# Nanobody variants against enamine/imine deaminase

Target, enamine/imine deaminase: MTDIQRLHTNARMSQIVIANGIVHLAGQVPDSDFKSITEQTENILARIDALLAEAGVDKTRLISANIWLTDAKHFAELNAAWEAWVPAGHAPTRACVQSGLMRPGIDVEIAVTALAKG

Starting nanobody: ELQLVESGGGLVQAGGSLTVSCAASGFTFALYRMGWSRQAPGKERELVAAISFLGSTDYADTVKGRFTISRDNAKNTLYLQMNSLKPEDTAMYYCAKQSFFGPEEFGYWGQGTQVTVSG

Backbone model:
Amino acid sequence: MTDIQRLHTNARMSQIVIANGIVHLAGQVPDSDFKSITEQTENILARIDALLAEAGVDKTRLISANIWLTDAKHFAELNAAWEAWVPAGHAPTRACVQSGLMRPGIDVEIAVTALAKG
Amino acid sequence: ELQLVESGGGLVQAGGSLTVSCAASGFTFALYRMGWSRQAPGKERELVAAISFLGSTDYADTVKGRFTISRDNAKNTLYLQMNSLKPEDTAMYYCAKQSFFGPEEFGYWGQGTQVTVSG
Repeated sequence: MTDIQRLHTNARMSQIVIANGIVHLAGQVPDSDFKSITEQTENILARIDALLAEAGVDKTRLISANIWLTDAKHFAELNAAWEAWVPAGHAPTRACVQSGLMRPGIDVEIAVTALAKG
Repeated sequence: ELQLVESGGGLVQAGGSLTVSCAASGFTFALYRMGWSRQAPGKERELVAAISFLGSTDYADTVKGRFTISRDNAKNTLYLQMNSLKPEDTAMYYCAKQSFFGPEEFGYWGQGTQVTVSG
């Protein structure tokens, strides 16, 4: 039987799931609406840092990232904040796509996985 | 168990200042957007200030420039500094926690602390 750890769980979801050596983070959105793309992205990335640390790892162990943007015009601004955050030589795989998100004023969502501590 | 315990309320003269605080426990305080709501008798509760987990702040227009929300994540404590108080600021002030991560509503409250502004 494979153990599954879950952190920050409500009736709908867990923010962190650790199973089979992989840390899975739920898709992160900013905690406030109607902010700039840079502010939204930085809020998300700081939350990811905190959740990875809670899982016992950091962003040098990232494996994959999925990014959803409400409008492709945000791509350059998103990338500037992303590239400032990603550690050199440790970029994860990445998909970045245009998609509606669940709330007006929320324009960026990012979900990552990382390799758990050995 | 989740607890939000407000303190520091009292009677103050118009034009005066007061700080209320909220001791939080039972959750990872540093990861949540927090806020202060108030409710005067016979009126609906209103959010007057909010602070993101990174410290970015938002204020209701009625208090902007007079109130300052802050947080001390090491002490699990939320603060509201209220300056230039007016009689219309009289209310029960409630510490508020966002229900979950993201742009969720504030869903948890403390017992409140009464602020009464005379004159």

The target site combines a helical face spanning E42 to E54, an N-terminal patch from H8 to Q15, a loop from P30 to K35, and loop residues R103 and I106. Structures and binding changes alike are computed predictions, not measurements.

Numbering runs sequentially along each chain. Target residues are labelled as such; all others, and all mutations, belong to the binder. The starting nanobody is the first running best.

## CDR3 and the N-terminal patch

The binder bearing Y32V/F101Y/G102M is predicted to engage the target less tightly than the start. In CDR3, F101 lies against target H8, Q15, R47 and L51, whereas Y101 rests on target R12. Neither V32 nor M102 finds a lasting partner, and E104 loses its salt bridge to target R12. The added hydroxyl may displace the ring, though either accompanying mutation could reshape the loop.

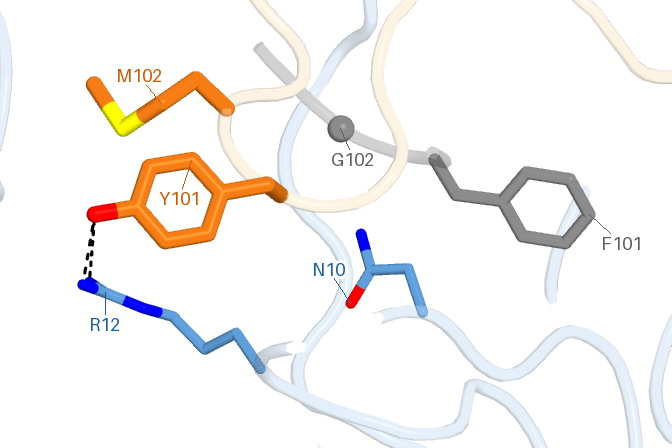
F101Y and G102M near target N10 and R12, with the old binder laid onto the new pose, old side chains gray, new ones orange and target residues blue. Only one of the repeated predictions is pictured each time, with dashes for its possible hydrogen bonds; only those that persist from model to model count as bonds in the text.

After F53I/F100L/G107D, the binder is expected to bind tighter, and this variant becomes the running best. In CDR2, I53 keeps the backbone hydrogen bond to target D31 and the packing against target A46 and R47, adding target N43. L100 covers less of the patch than F100 but makes backbone hydrogen bonds to target Q15 and R47. Position 107 stays off the interface. The smaller side chains may let the loops seat better, since T28, L31 and L54 also gain contacts along the helix.

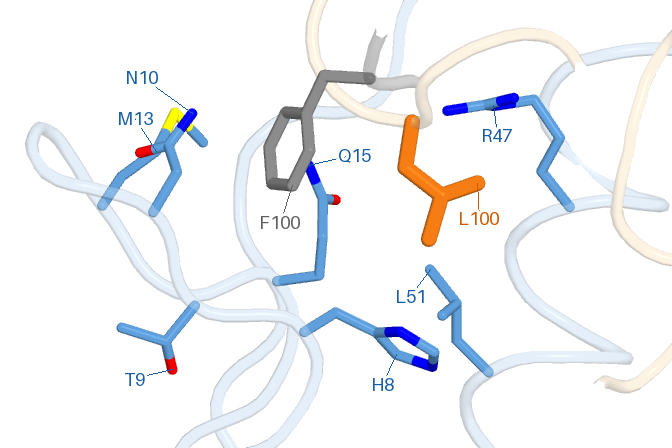
F100L among target H8, N10, M13, Q15 and R47.

## CDR1 and CDR2 along the helix and adjoining loop

After L31Y/Y32S/D58Y, the modelled binder holds on far more loosely than the running best. No reliable pose emerges, so only the old contacts offer clues. L31 in CDR1 sits against target A50 and L51, where tyrosine may be too bulky, and D58 in CDR2 forms a salt bridge with target K35 that tyrosine cannot replace.

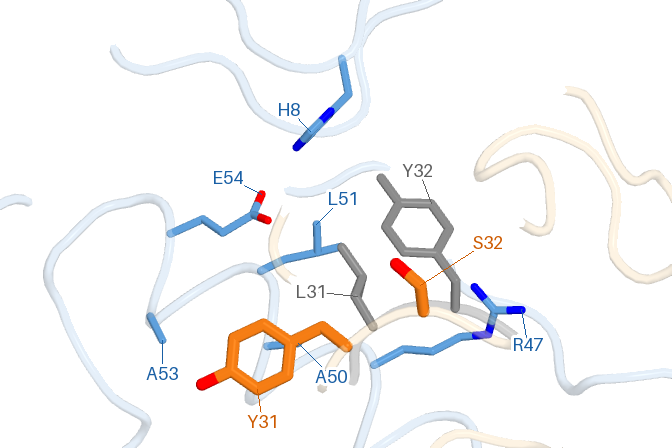
L31Y and Y32S with target H8, A50, L51 and E54.

Bottom line on I53N/D58W/L100W: much poorer predicted binding. The binder cannot be placed with confidence. The variant puts a polar amide where I53 meets the helix, removes the charge facing target K35, and brings a large indole to the site L100 occupies beside target H8 and Q15. Any of these could contribute.

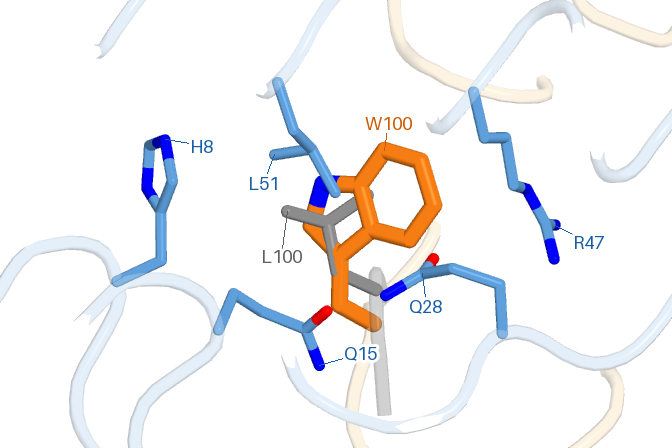
L100W with target H8, Q15, Q28 and R47.

The binder bearing T28H/D58H is computed to engage the target far less tightly than the running best. The hydrogen bond from T28 to target E54 and the salt bridge from D58 to target K35 both disappear, and neither histidine finds a partner. New polar contacts form with target D31, S32 and D33, but L31 and I53 lose some helix packing. The two original side chains may help align the binder.

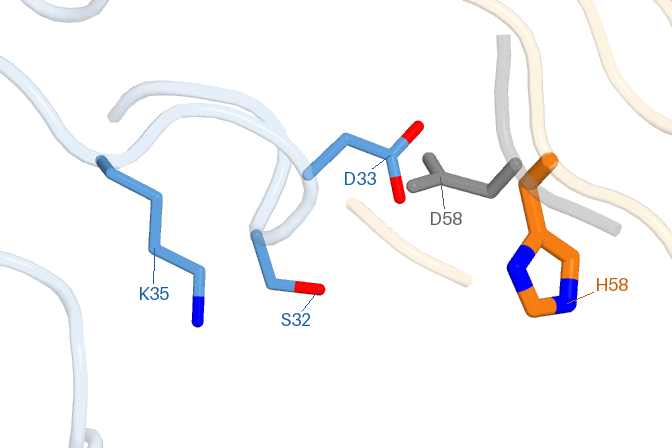
D58H near target S32, D33 and K35.

## CDR3 and the target loops

After Q98Y/F101T, the binder is expected to bind more loosely. Y98 loses the hydrogen bond that Q98 makes to the backbone of target D31. In the running best, F101 spreads across target H8, T9, N10, M13 and Q15, while T101 only grazes this patch. Threonine is probably too small to stand in for the ring.

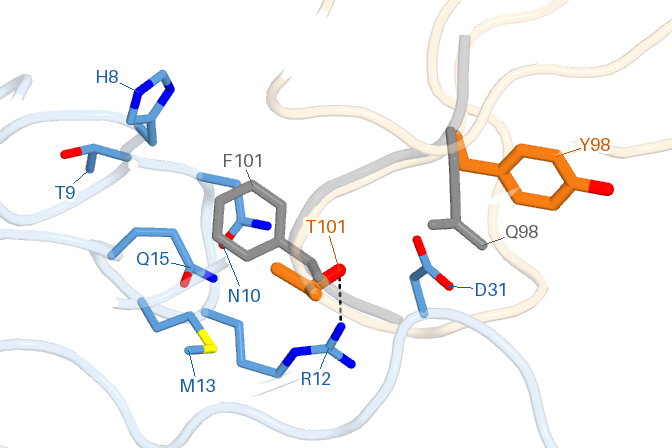
F101T and Q98Y with target N10, M13, Q15 and D31.

After Y32D/E104D, the modelled binder holds on more loosely than the running best. D104 keeps the salt bridge to target R103 and remains near the like charge of target D33, but the shorter side chain no longer packs against the arginine. D32 gives up a faint contact with target H8. Either the lost packing or the new charge in CDR1 could be responsible.

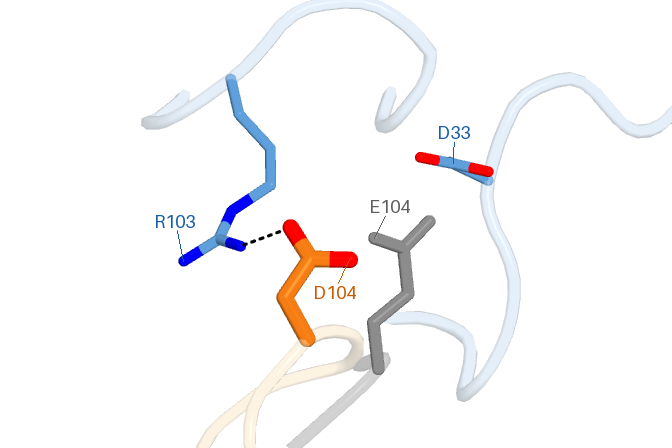
E104D beside target D33 and R103.

Bottom line on Y32D/F101R/P103Q: much poorer computed binding. R101 only brushes target M13 and Q15, and D32 again sits out of contact. Q103 still engages target R103 and trades target D31 for target V29. The clearest loss is the broad footprint of F101, which a flexible, charged side chain seems unable to reproduce.

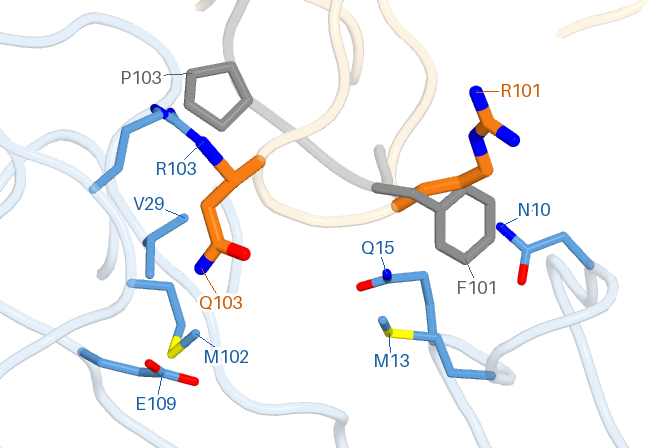
F101R and P103Q with target M13, Q15, V29 and R103.

The binder bearing Y32S/D58Y/E104Y is predicted to engage the target less tightly than the running best. Y104 lies against target D31, R103 and I106, but S32 and Y58 make no stable contact. The salt bridges to target K35 and R103 are both gone, and the added aromatic packing apparently does not make up for the combined changes.

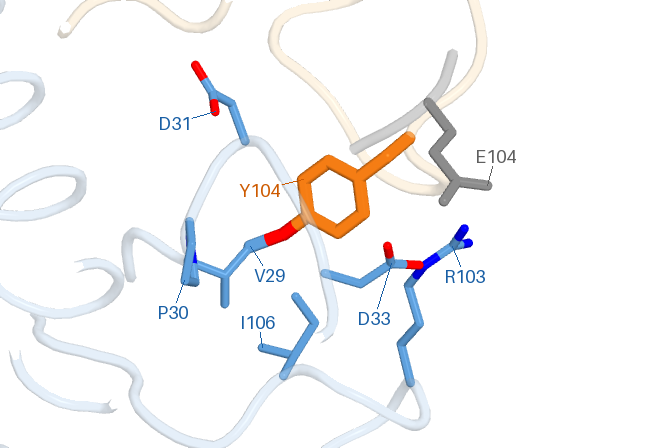
E104Y among target D31, D33, R103 and I106.

## The CDR2 and CDR3 footprints

After I53F/D58T, the binder is expected to bind far more loosely. F53 touches target F34, N43 and A46 but loses target R47 and the backbone hydrogen bond to target D31. T58 cannot form the salt bridge with target K35. Phenylalanine makes both of those lost contacts in the starting design, so the ring alone is an unlikely explanation; losing D58 may let CDR2 slip.

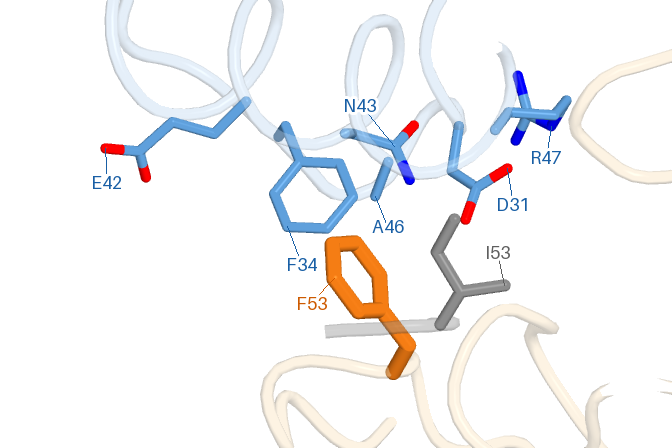
I53F with target D31, F34, N43, A46 and R47.

After L31D/F101V/E104Y, the modelled binder holds on far more loosely than the running best. V101 retains only target N10 from the ring's footprint. The aspartate at binder position 31 keeps target A50 but loses target L51, and it places a charge on a nonpolar surface. Y104 again packs broadly and now hydrogen-bonds to the backbone of target S32, apparently too little to compensate.

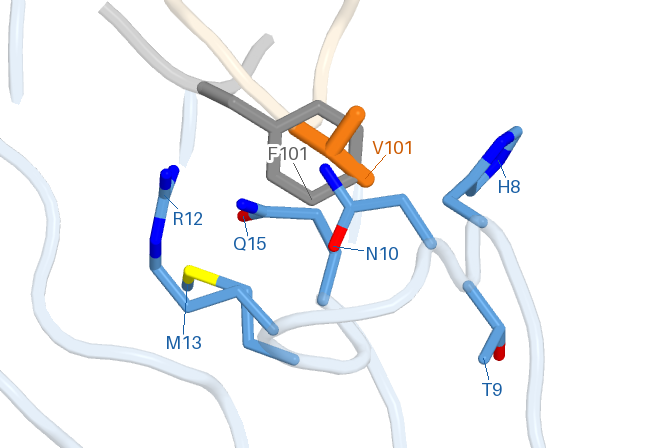
F101V with target H8, N10, M13 and Q15.

Bottom line on D58G/F101R: much poorer predicted binding. G58 has no side chain to offer target K35, R101 only skims target M13, and the binder shifts on the target. Removing contacts from CDR2 and CDR3 together plausibly leaves too little to hold the original orientation.

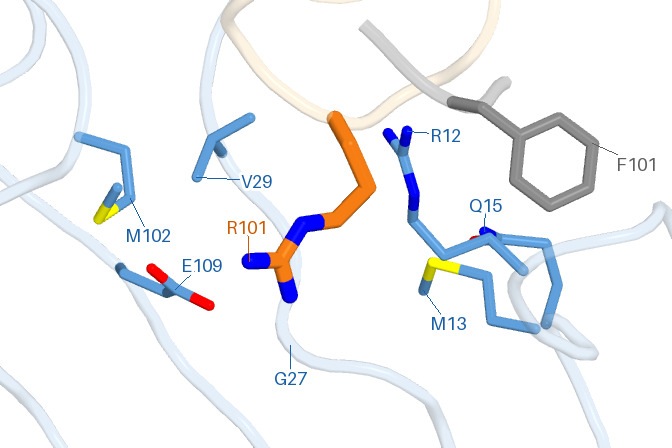
F101R near target R12, M13 and Q15.

The binder bearing T28A/I53N/E104H is computed to engage the target far less tightly than the running best. N53 exchanges its helix packing and backbone bond for a hydrogen bond to target N43. H104 trades the salt bridge with target R103 for a hydrogen bond to target D33, and A28 lacks the hydroxyl that bonds to target E54. The new polar contacts seem to be poor substitutes.

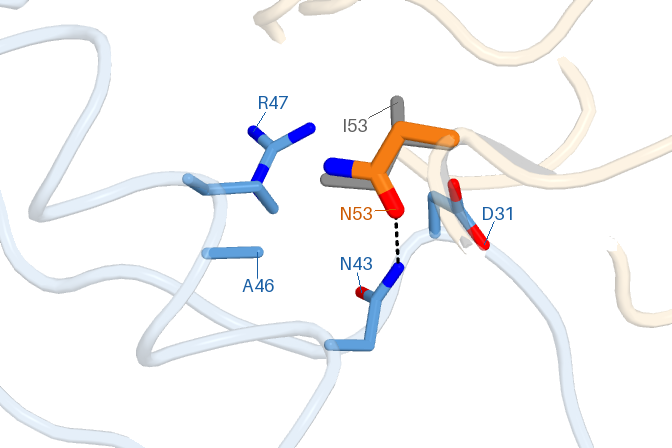
I53N with target D31, N43, A46 and R47.

## Around target D31 and S32

After R33Y/S56D, the binder is expected to bind far more loosely, and its placement is uncertain. In the running best, R33 in CDR1 rests on target D31 and S32, while S56 in CDR2 lightly touches target K35 and E39. Both mutations make the binder more negative near acidic target residues, so repulsion is a possible cause.

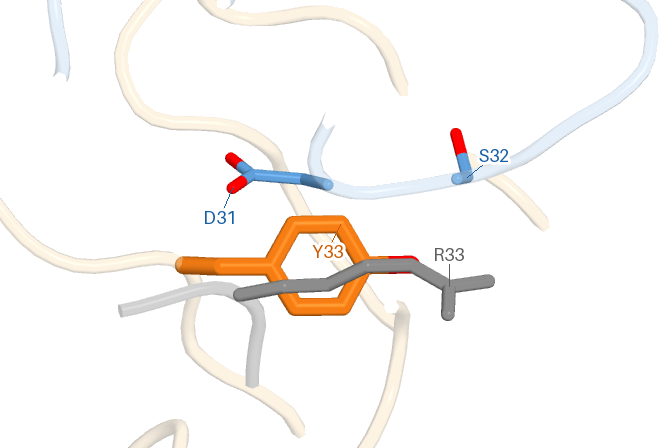
R33Y beside target D31 and S32.

After R33N/L100Q/F101E, the modelled binder holds on far more loosely than the running best. There is no dependable pose from which to read new contacts. Asparagine lacks the reach and charge of R33, and the hydrophobic pair covering target H8 and Q15 becomes polar, which probably makes it costlier to bury.

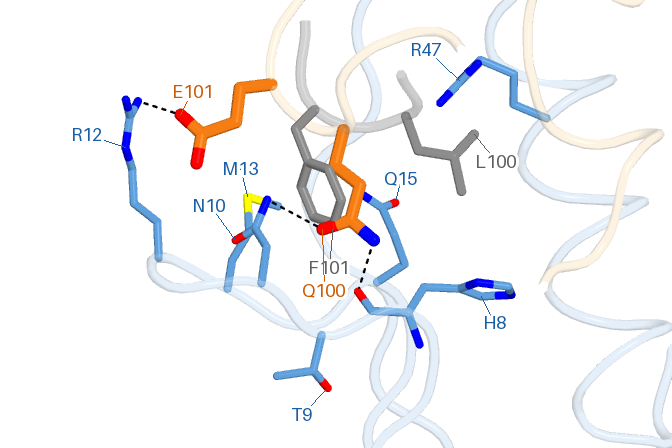
F101E and L100Q with target H8, M13, Q15 and R47.

Bottom line on A30I/P103I: improved predicted binding, and a new running best. In CDR1, I30 reaches target A50, where alanine has no lasting contact. In CDR3, I103 keeps proline's contacts with target D31 and R103 and adds target S32 and I106. L100 loses its backbone hydrogen bond to target R47, but the added nonpolar contact appears to outweigh that. The share of each mutation is unknown.

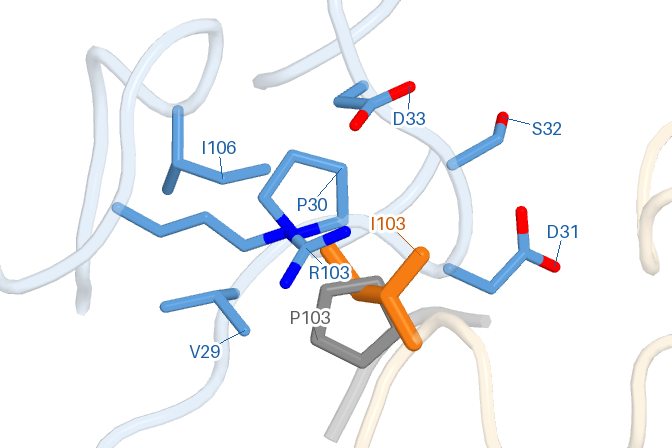
P103I among target D31, S32, R103 and I106.

## The helix face and the neighbouring patch

The binder bearing I53R/Q98H/I103W is predicted to engage the target far less tightly than the new running best. R53 preserves isoleucine's contacts but brings a positive charge close to target R47. H98 loses the hydrogen bond to the backbone of target D31, and W103 gives up target S32 and I106 for target D33. Repulsion and poorer fit may both contribute.

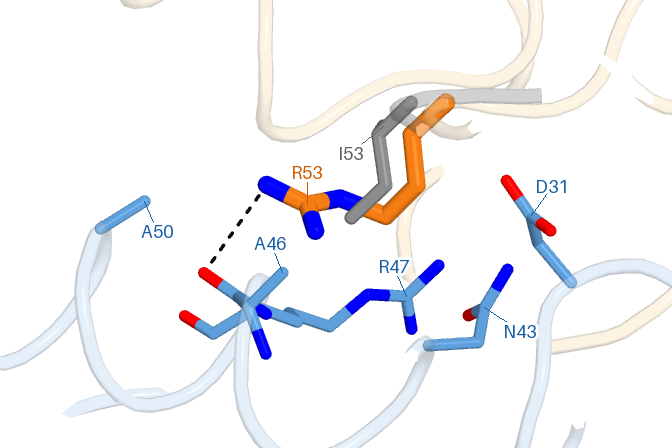
I53R with target D31, N43, A46 and R47.

After Y32S/S56V/F101H, the binder is expected to bind far more loosely. H101 still lies against target N10, M13 and Q15, and it hydrogen-bonds to target Q15 and the backbone of target H8. V56 gains target F34, while S32 loses only a light touch on target H8. These contacts do not explain so large a drop.

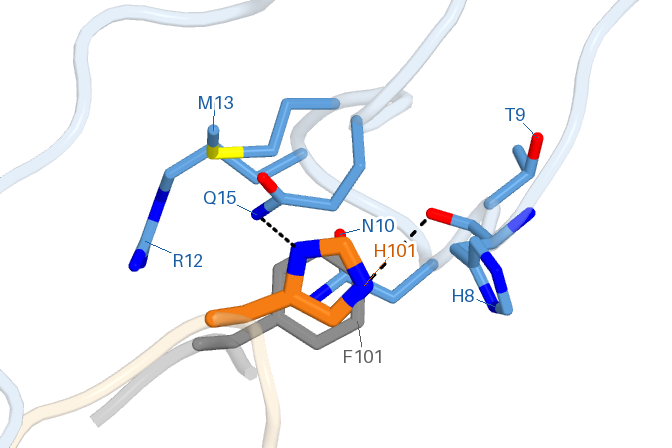
F101H among target H8, N10, M13 and Q15.

After I30S/Y32N/L100Y, the modelled binder holds on far more loosely than the running best. Y100 keeps leucine's contacts with target H8 and Q15, and the visible losses fall mainly in CDR1. S30 and N32 are out of contact, T28 loses its bond to target E54, and L31 leaves target L51. The polar substitutions may unsettle CDR1, or the larger Y100 may push it away from the helix.

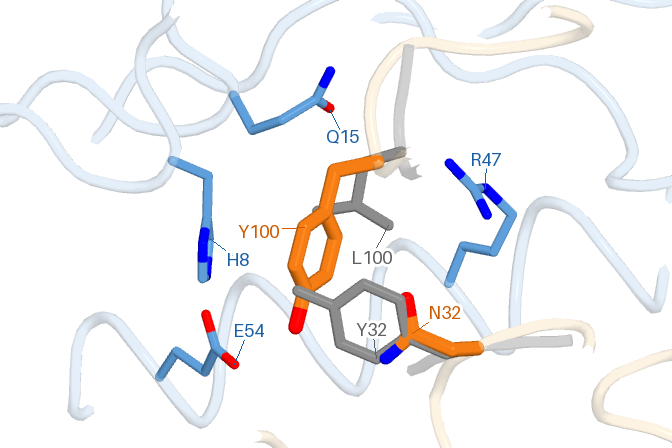
L100Y and Y32N with target H8, Q15, R47 and E54.

## The whole interface

The overall best carries A30I/F53I/F100L/P103I/G107D. It is predicted to bind far better than the start, with a confidently modelled interface.

Its sequence: ELQLVESGGGLVQAGGSLTVSCAASGFTFILYRMGWSRQAPGKERELVAAISILGSTDYADTVKGRFTISRDNAKNTLYLQMNSLKPEDTAMYYCAKQSLFGIEEFDYWGQGTQVTVSG

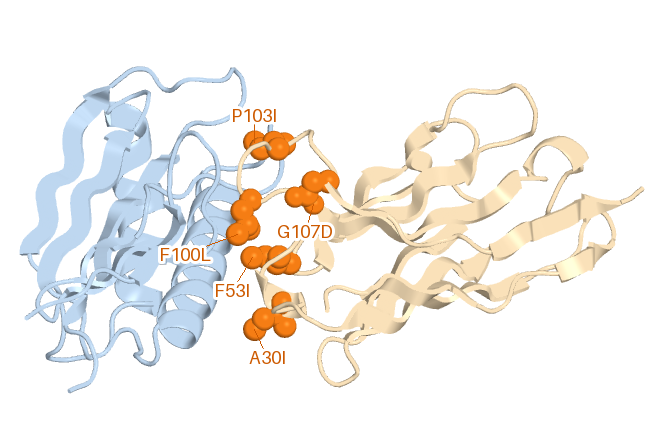
The whole final complex, with the target pale blue, the binder pale orange and side chains that differ from the start as orange spheres.

Because every variant combines mutations, preferences at single positions are inferences. The predictions favor medium-sized aliphatic side chains along the target helix: I30 and L31 near target A50, and I53 and L54 near target A46. In CDR3 they favor L100 and the nonpolar ring of F101 on the N-terminal patch, with I103 reaching target D31, S32, R103 and I106.

Around this packing, they favor acids at 58 and 104 for target K35 and R103, the T28 hydroxyl for target E54, the Q98 amide for the backbone of target D31, and R33 against the same loop. Y32 makes little contact, yet every variant that replaces it fares worse.

The predictions argue against small, polar or charged replacements for F101, polar or positive side chains at 53, and loss of D58. Extra aromatic bulk at 31, 100 or 103 also comes only in variants with weaker predicted binding.